# Designing a minibinder against an RNase H domain

The target is an RNase H type-1 domain-containing protein from the Patescibacteria group.

Target sequence: MSKIRIFSDGAARGNPGPSAVGIVIETERGKRTYREFIGYATNNEAEYKALIFALQKVKLISGKAKSKKLSLDCFLDSELIVKQLNHKYKVLEENIQKYFLLLWNLSTDFKEVKYSHIPRSKNSEADRLANLALDEATRAQSRIF

Starting minibinder: MTQEEREAKVYGAMLMQAYEQGNLSKYLSSEQLKEFKSQPDGEKKYKLLVKFFLELKKEEKKQ

The predicted pose of the binder on its target:
């Protein structure tokens, strides 16, 4: 049985503001990292989008059939979101509800998806990747305007 | 995701910041600004700005 560890972070400069995601995917075969500028979002929206992005990447890399055999351990530094995903808190904001449902549906493509809170200091690589994507978008600004 | 789509997201995000700073009108036509102001929330406003960029790029391809 294959277990995959995922570290994710969503970052926004402003709440809402320019935002990006960073993820680290650890498998038996090694580590893969991804980052992406995601546009304009709140901090909580960015955190949910980071998880959605991560699960989509695992599904893309592994293929549909293999994904159904995978157990994913997802680590976030947002206690609020972990509690929402673990059914300890209600999800009342309409925009977050749609991301919660998207994540719910995507999770059915895997054998099991678990969510755990970790201290910010233990999520530094995902944080760095998200901020790198924000910095890259800032540099791209001159080519666009 | 294409480079054009990445640029559209950056465009939309940066113009939302310009809007928050009171500077959006220098980037949009009066017609575009009217349509922007009619959007009910920030998410729809952002998506409209992304759409404006993609429309501009589509017209540039047609010459």
């Amino acid at each position: 049985m294959s277990k995959i560890r995922i570290f994710s972070d969503g970052a926004a400069r402003g709440n809402p503001g320019p935002s990006a995601v960073g993820i680290v995917i650890e498998t038996e075969r090694g580590k893969r990292t991804y980052r992406e500028f995601i546009g304009y979002a709140t901090n909580n929206e960015a955190e949910y989008k980071a998880l959605i992005f991560a699960l989509q990447k695992v599904k893309l890399i592994s293929g549909k059939a293999k994904s159904k055999k995978l157990s994913l351990d997802c680590f976030l530094d947002s206690e609020l979101i972990v509690k929402q995903l673990n059914h300890k808190y209600k999800v009342l904001e309409e925009n977050i509800q749609k991301y919660f449902l998207l994540l719910w549906n995507l999770s059915t493509d895997f054998k099991e998806v678990k969510y755990s809170h970790i201290p910010r200091s233990k999520n530094s690589e995902a944080d760095r990747l998200a901020n790198l994507a924000l910095d890259e978008a800032t540099r791209a600004q001159s080519r666009i305007f | 995701m294409t480079q054009e789509e990445r640029e559209a997201k950056v465009y939309g995000a940066m113009l939302m910041q310009a809007y928050e700073q009171g500077n959006l009108s220098k980037y949009l036509s009066s017609e575009q600004l009217k349509e922007f102001k009619s959007q009910p929330d920030g998410e729809k406003k952002y998506k409209l700005l992304v759409k404006f960029f993609l429309e501009l790029k589509k017209e540039e391809k047609k010459q």

Every structure and every effect on binding described here comes from computation rather than experiment.

## The rim of the interface

The first design is Glu7Asp + Glu20Asn + Glu43Asp. In the starting binder, Glu7 rests against target Ile144, Glu20 hydrogen-bonds to target Tyr40, and Glu43 forms a salt bridge with target Lys98. The mutant should bind less avidly than the start, and it cannot be placed reliably on the target. Each side chain is a carbon shorter, so lost reach is a plausible cause.

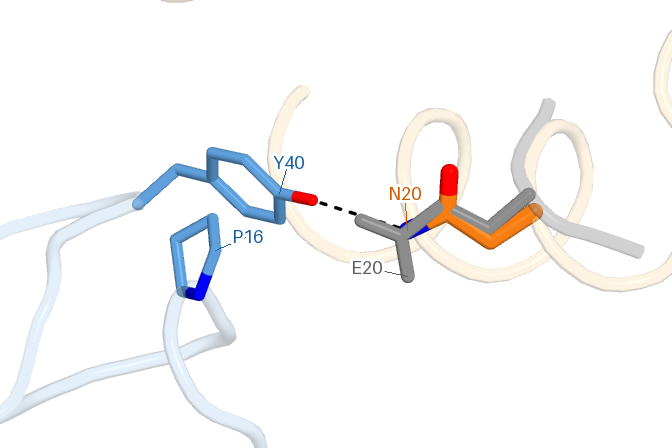
Glu20Asn near target Pro16 and Tyr40, with the old side chain in gray, the new one in orange and target residues in blue. These views use one predicted model apiece and draw its polar contacts as dashes; the text goes by what most predictions agree on, which may be fewer bonds.

Met1Leu changes the binder's first residue, which lies against target Glu36. Swapped into the starting design, it is predicted to impair binding. No trustworthy complex emerges, so the contacts cannot explain why.

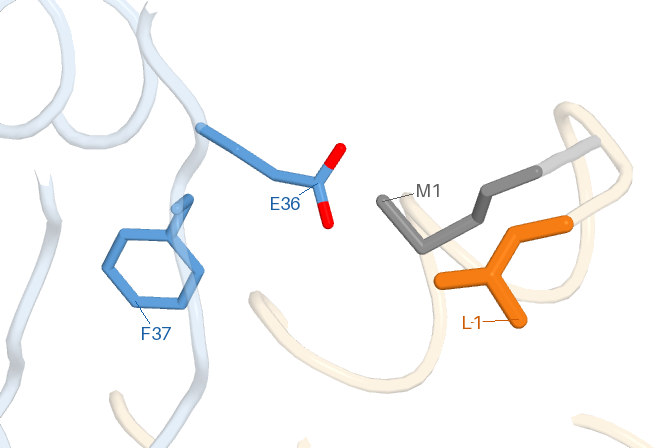
Met1Leu beside target Glu36 and Phe37.

## Facing target Pro18

Gln17Ala alters a residue on binder helix 1 that touches target Pro18. The binding outlook is likely negative, and the binder's placement becomes uncertain. Alanine may be too short to cover the proline ring.

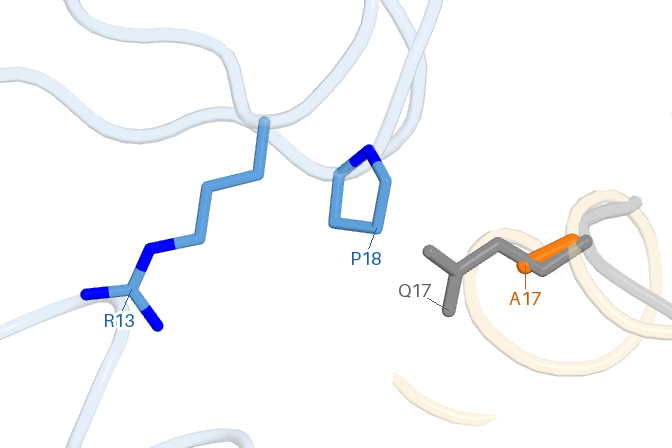
Gln17Ala with target Arg13 and Pro18.

Gln17Val + Phe53Tyr changes the same position along with a helix 4 residue that touches target Ile144. Predicted affinity goes up, and both mutations carry forward in the best design so far. Each new residue keeps its predecessor's partner. Valine's compact, nonpolar surface may suit the proline ring, but the gain could come from either mutation.

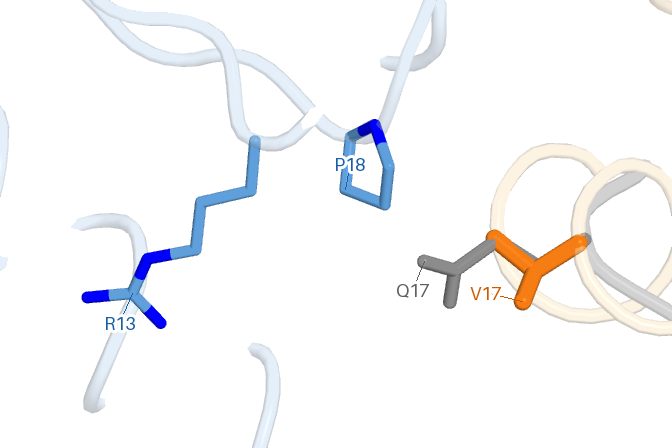
Gln17Val with target Arg13 and Pro18.

## Helix 4 near target Lys98

Lys47Phe replaces a binder lysine that starts out near the like charge of target Lys98 but has no stable contact in the best design so far. Introduce it, and the prediction is essentially no shift in binding. The ring finds no lasting partner either, and the mutation is not kept.

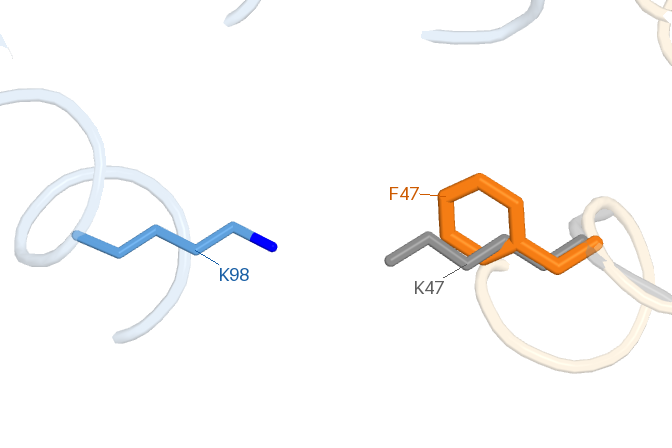
Lys47Phe near target Lys98.

Lys47Glu reverses the charge at that position. This variant's modelled binding roughly parallels the best design so far, so lysine stays. Glutamate could in principle pair with target Lys98, yet no persistent contact forms. Both substitutions suggest that binder position 47 contributes little.

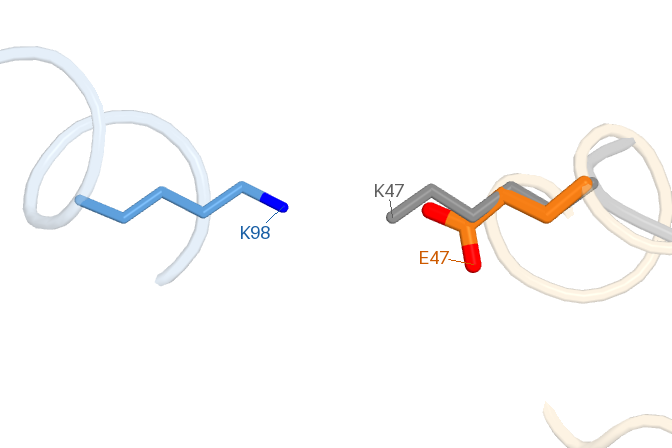
Lys47Glu near target Lys98.

## The target's strand and C-terminal end

Met1Val + Leu15Asp changes binder residues that touch target Glu36 and Phe145, respectively. This binder should bind far less avidly than the best design so far, and it has no dependable bound position. Putting a carboxylate where leucine meets an aromatic ring is probably costly, although position 1 has already shown sensitivity of its own.

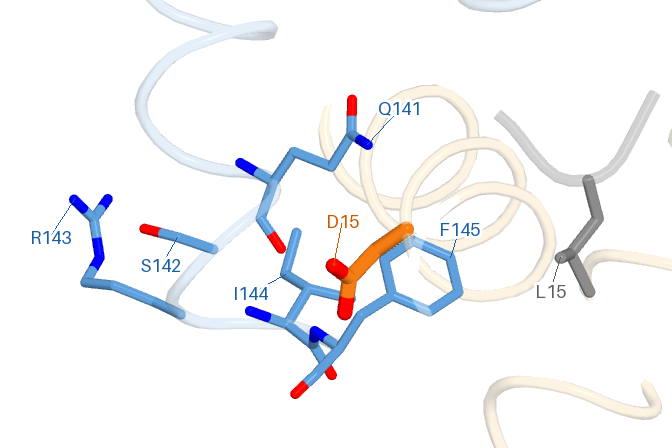
Leu15Asp, laid onto the earlier design's pose, beside target residues Gln141 through Phe145.

Lys9Leu + Glu43Leu replaces a binder lysine lying against target Phe37 and the glutamate paired with target Lys98. Swapped into the best design so far, the pair is expected to impair binding. Leu9 still meets target Phe37, while Leu43 loses the salt bridge and only grazes target Asn95. Either change could be responsible; adding hydrophobic residues does not automatically help.

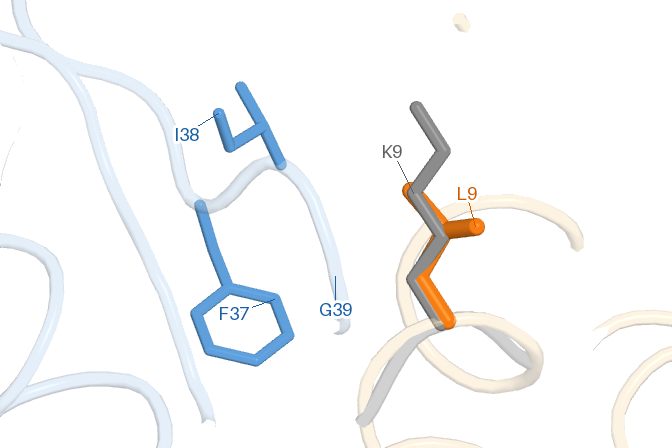
Lys9Leu with target Phe37, Ile38 and Gly39.

Next comes Ala13Arg + Tyr46Phe. Binder Ala13 nestles among target Pro18, Phe37 and Gly39, and binder Tyr46 covers target Gly39 and Tyr40. The predicted outlook is strongly negative, with no reliable arrangement of the two chains. Arginine probably cannot fit the space that alanine occupies, but this design does not separate the two mutations.

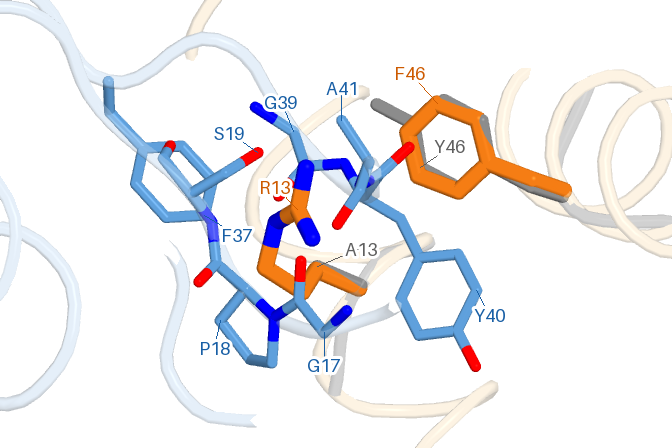
Ala13Arg + Tyr46Phe, laid onto the earlier design's pose, near target Pro18, Phe37, Gly39 and Tyr40.

Tyr11Ile + Glu20Trp + Glu43Ser changes the binder ring that contacts target Ile144 and Phe145, plus the glutamates that engage target Tyr40 and Lys98. Predicted affinity goes down sharply, and the binding mode is unresolved. Reduced packing at position 11 or a bulky ring in place of a polar contact at position 20 could each contribute.

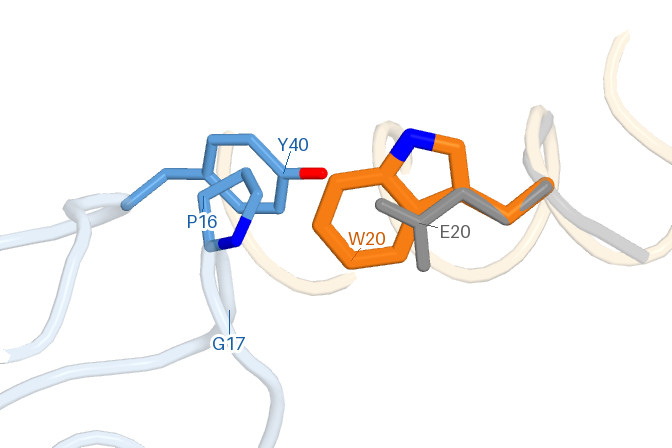
Glu20Trp, laid onto the earlier design's pose, with target Pro16, Gly17 and Tyr40.

Glu43Ser alone changes just the binder's salt-bridge partner for target Lys98. Introduce it, and computed binding stays about the same, so it is not adopted. Serine makes no consistent target contact. The salt bridge therefore seems dispensable, as exposed ion pairs often are, and suspicion for the previous design shifts toward positions 11 and 20.

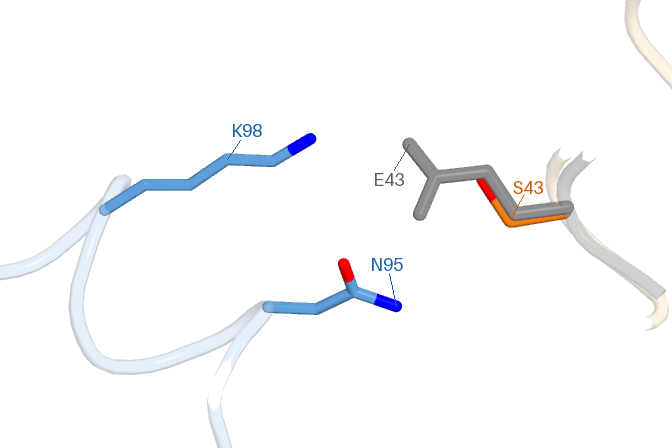
Glu43Ser near target Asn95 and Lys98.

Tyr46Phe alone removes the hydroxyl from the binder ring covering target Gly39 and Tyr40. Its predicted binding falls far below that of the best design so far. Phe46 keeps both contacts, while binder Tyr53 loses touch with target Ile144. The hydroxyl appears important, though the contacts do not explain so large an effect. The earlier double mutant thus cannot establish that Ala13Arg is harmful.

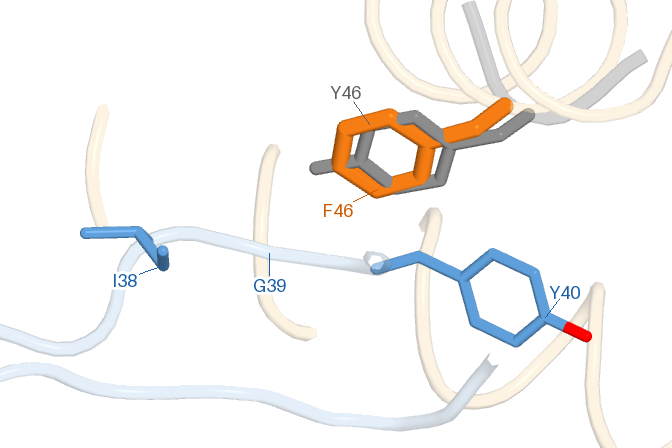
Tyr46Phe with target Ile38, Gly39 and Tyr40.

## Along binder helix 1

Glu7Ser + Lys9Leu + Glu20Ile replaces the binder residues that meet target Ile144, Phe37 and Tyr40, respectively. The mutant should bind much less avidly than the best design so far, and its position on the target is uncertain. Isoleucine's side chain cannot hydrogen-bond and serine offers little packing surface; either may matter. Lys9Leu also accompanies a predicted loss again, without being isolated.

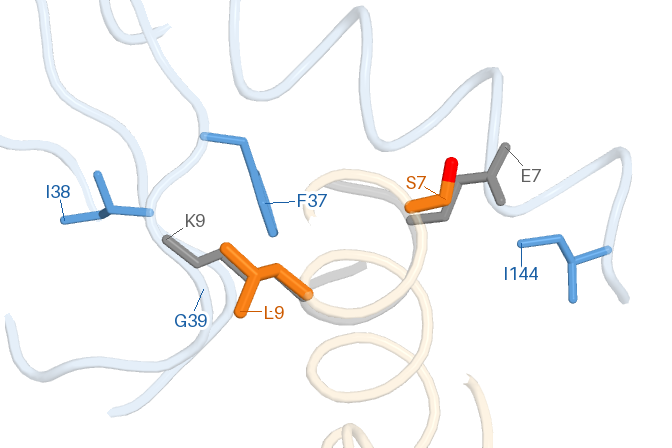
Glu7Ser + Lys9Leu with target Phe37, Ile38, Gly39 and Ile144.

Val10Ile changes a binder residue set among target Phe37, Ala137 and Ile144. Swapped into the best design so far, it is predicted to boost binding, and it carries forward. Isoleucine keeps the same partners. Its extra carbon probably fills this nonpolar hollow more fully while preserving valine's branched shape.

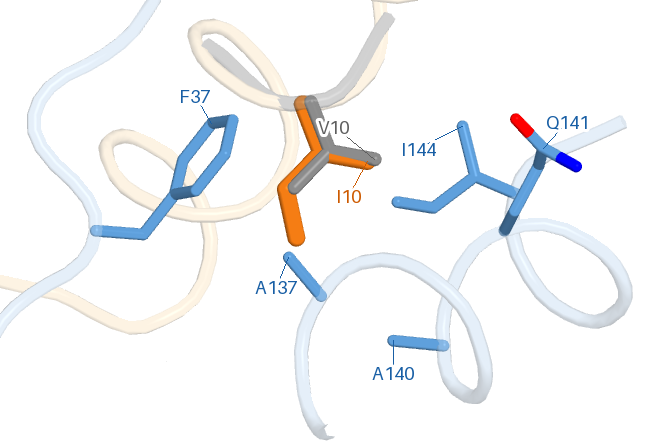
Val10Ile among target Phe37, Ala137, Ala140, Gln141 and Ile144.

Now consider Arg6Tyr + Met14Tyr + Glu20Arg. Binder Arg6 only brushes target Glu136, Ala137 and Ala140; Met14 lies against target Pro18, Gln141 and Phe145; and Glu20 hydrogen-bonds to target Tyr40. The binding outlook is likely positive, and all three mutations join the best design so far.

Tyr6 now leans on target Phe37. Tyr14 retains methionine's contacts and adds a hydrogen bond to target Thr138. Arg20 hydrogen-bonds to both target Tyr40 and the backbone of target Pro16. Elsewhere, binder Ala13 gains contact with target Tyr40, and binder Lys47, which sits near target Lys98 again in the preceding design, no longer does. Adding interactions while preserving the main existing ones probably explains the gain, though no single mutation can take the credit.

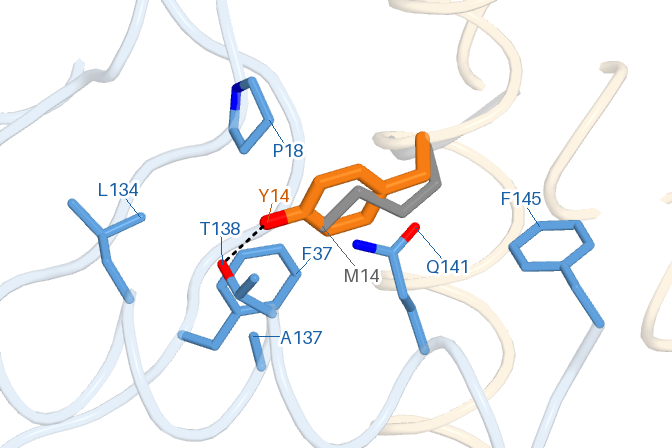
Met14Tyr with target residues including Pro18, Thr138, Gln141 and Phe145.

Lys9Asn + Tyr11Val + Glu43Gln changes the binder lysine on target Phe37, the tyrosine on target Ile144 and Phe145, and the glutamate paired with target Lys98. Predicted affinity goes down, and the mutations are dropped. Asn9 and Val11 keep their partners, and Gln43 trades the salt bridge for a hydrogen bond to the backbone of target Tyr40. However, binder Ile10 loses target Ile144, and binder Ala13 loses target Tyr40, which suggests that helix 1 sits less snugly.

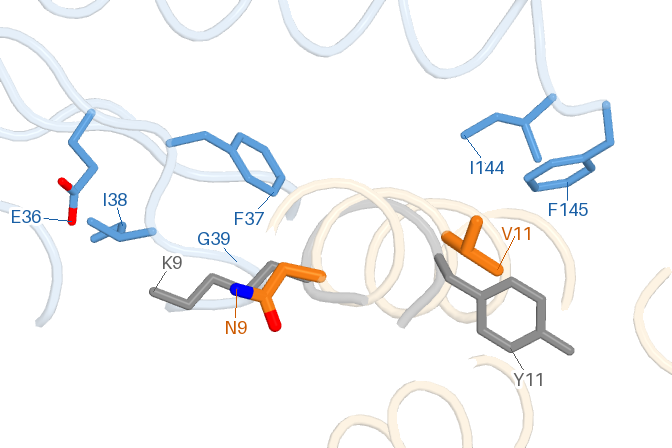
Lys9Asn + Tyr11Val with target residues including Phe37, Ile144 and Phe145.

## The whole interface

The best design overall carries Arg6Tyr + Val10Ile + Met14Tyr + Gln17Val + Glu20Arg + Phe53Tyr. It is predicted to bind far better than the start, and its interface is modelled with confidence.

Final sequence: MTQEEYEAKIYGAYLMVAYRQGNLSKYLSSEQLKEFKSQPDGEKKYKLLVKFYLELKKEEKKQ

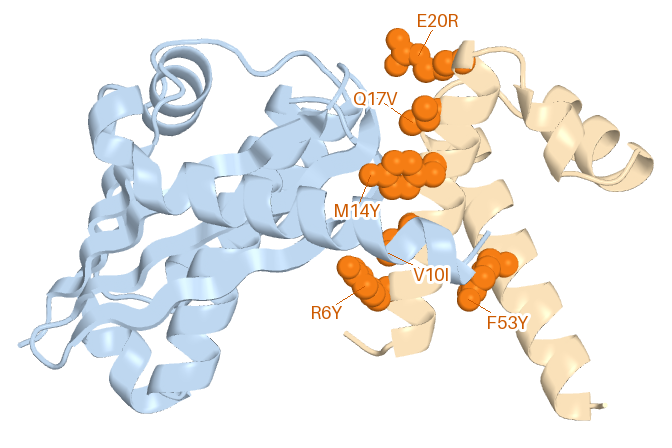
The final complex, with the target in pale blue, the binder in pale orange and side chains that differ from the start as orange spheres.

The predictions favor a binder whose first helix covers target Pro18, Phe37, Ile144 and Phe145 with well-fitted nonpolar surface. Single mutations give the clearest evidence: isoleucine over valine at binder position 10, tyrosine over phenylalanine at 46, and methionine over leucine at 1. Position 17 seems to need more than alanine, with valine serving well.

Combined mutations support, less directly, tyrosines at binder positions 6 and 14 and a long hydrogen-bonding side chain such as arginine at 20. They also argue for keeping Glu7, Lys9, Tyr11 and Leu15, while the close surroundings of Ala13 suggest keeping it small. Binder positions 43 and 47 appear tolerant, and Tyr53 is not among the final contacts.

The changes to avoid, on these predictions, are removing the hydroxyl of binder Tyr46, shrinking side chains that cover nonpolar target surface and, probably, placing a charge against target Phe145.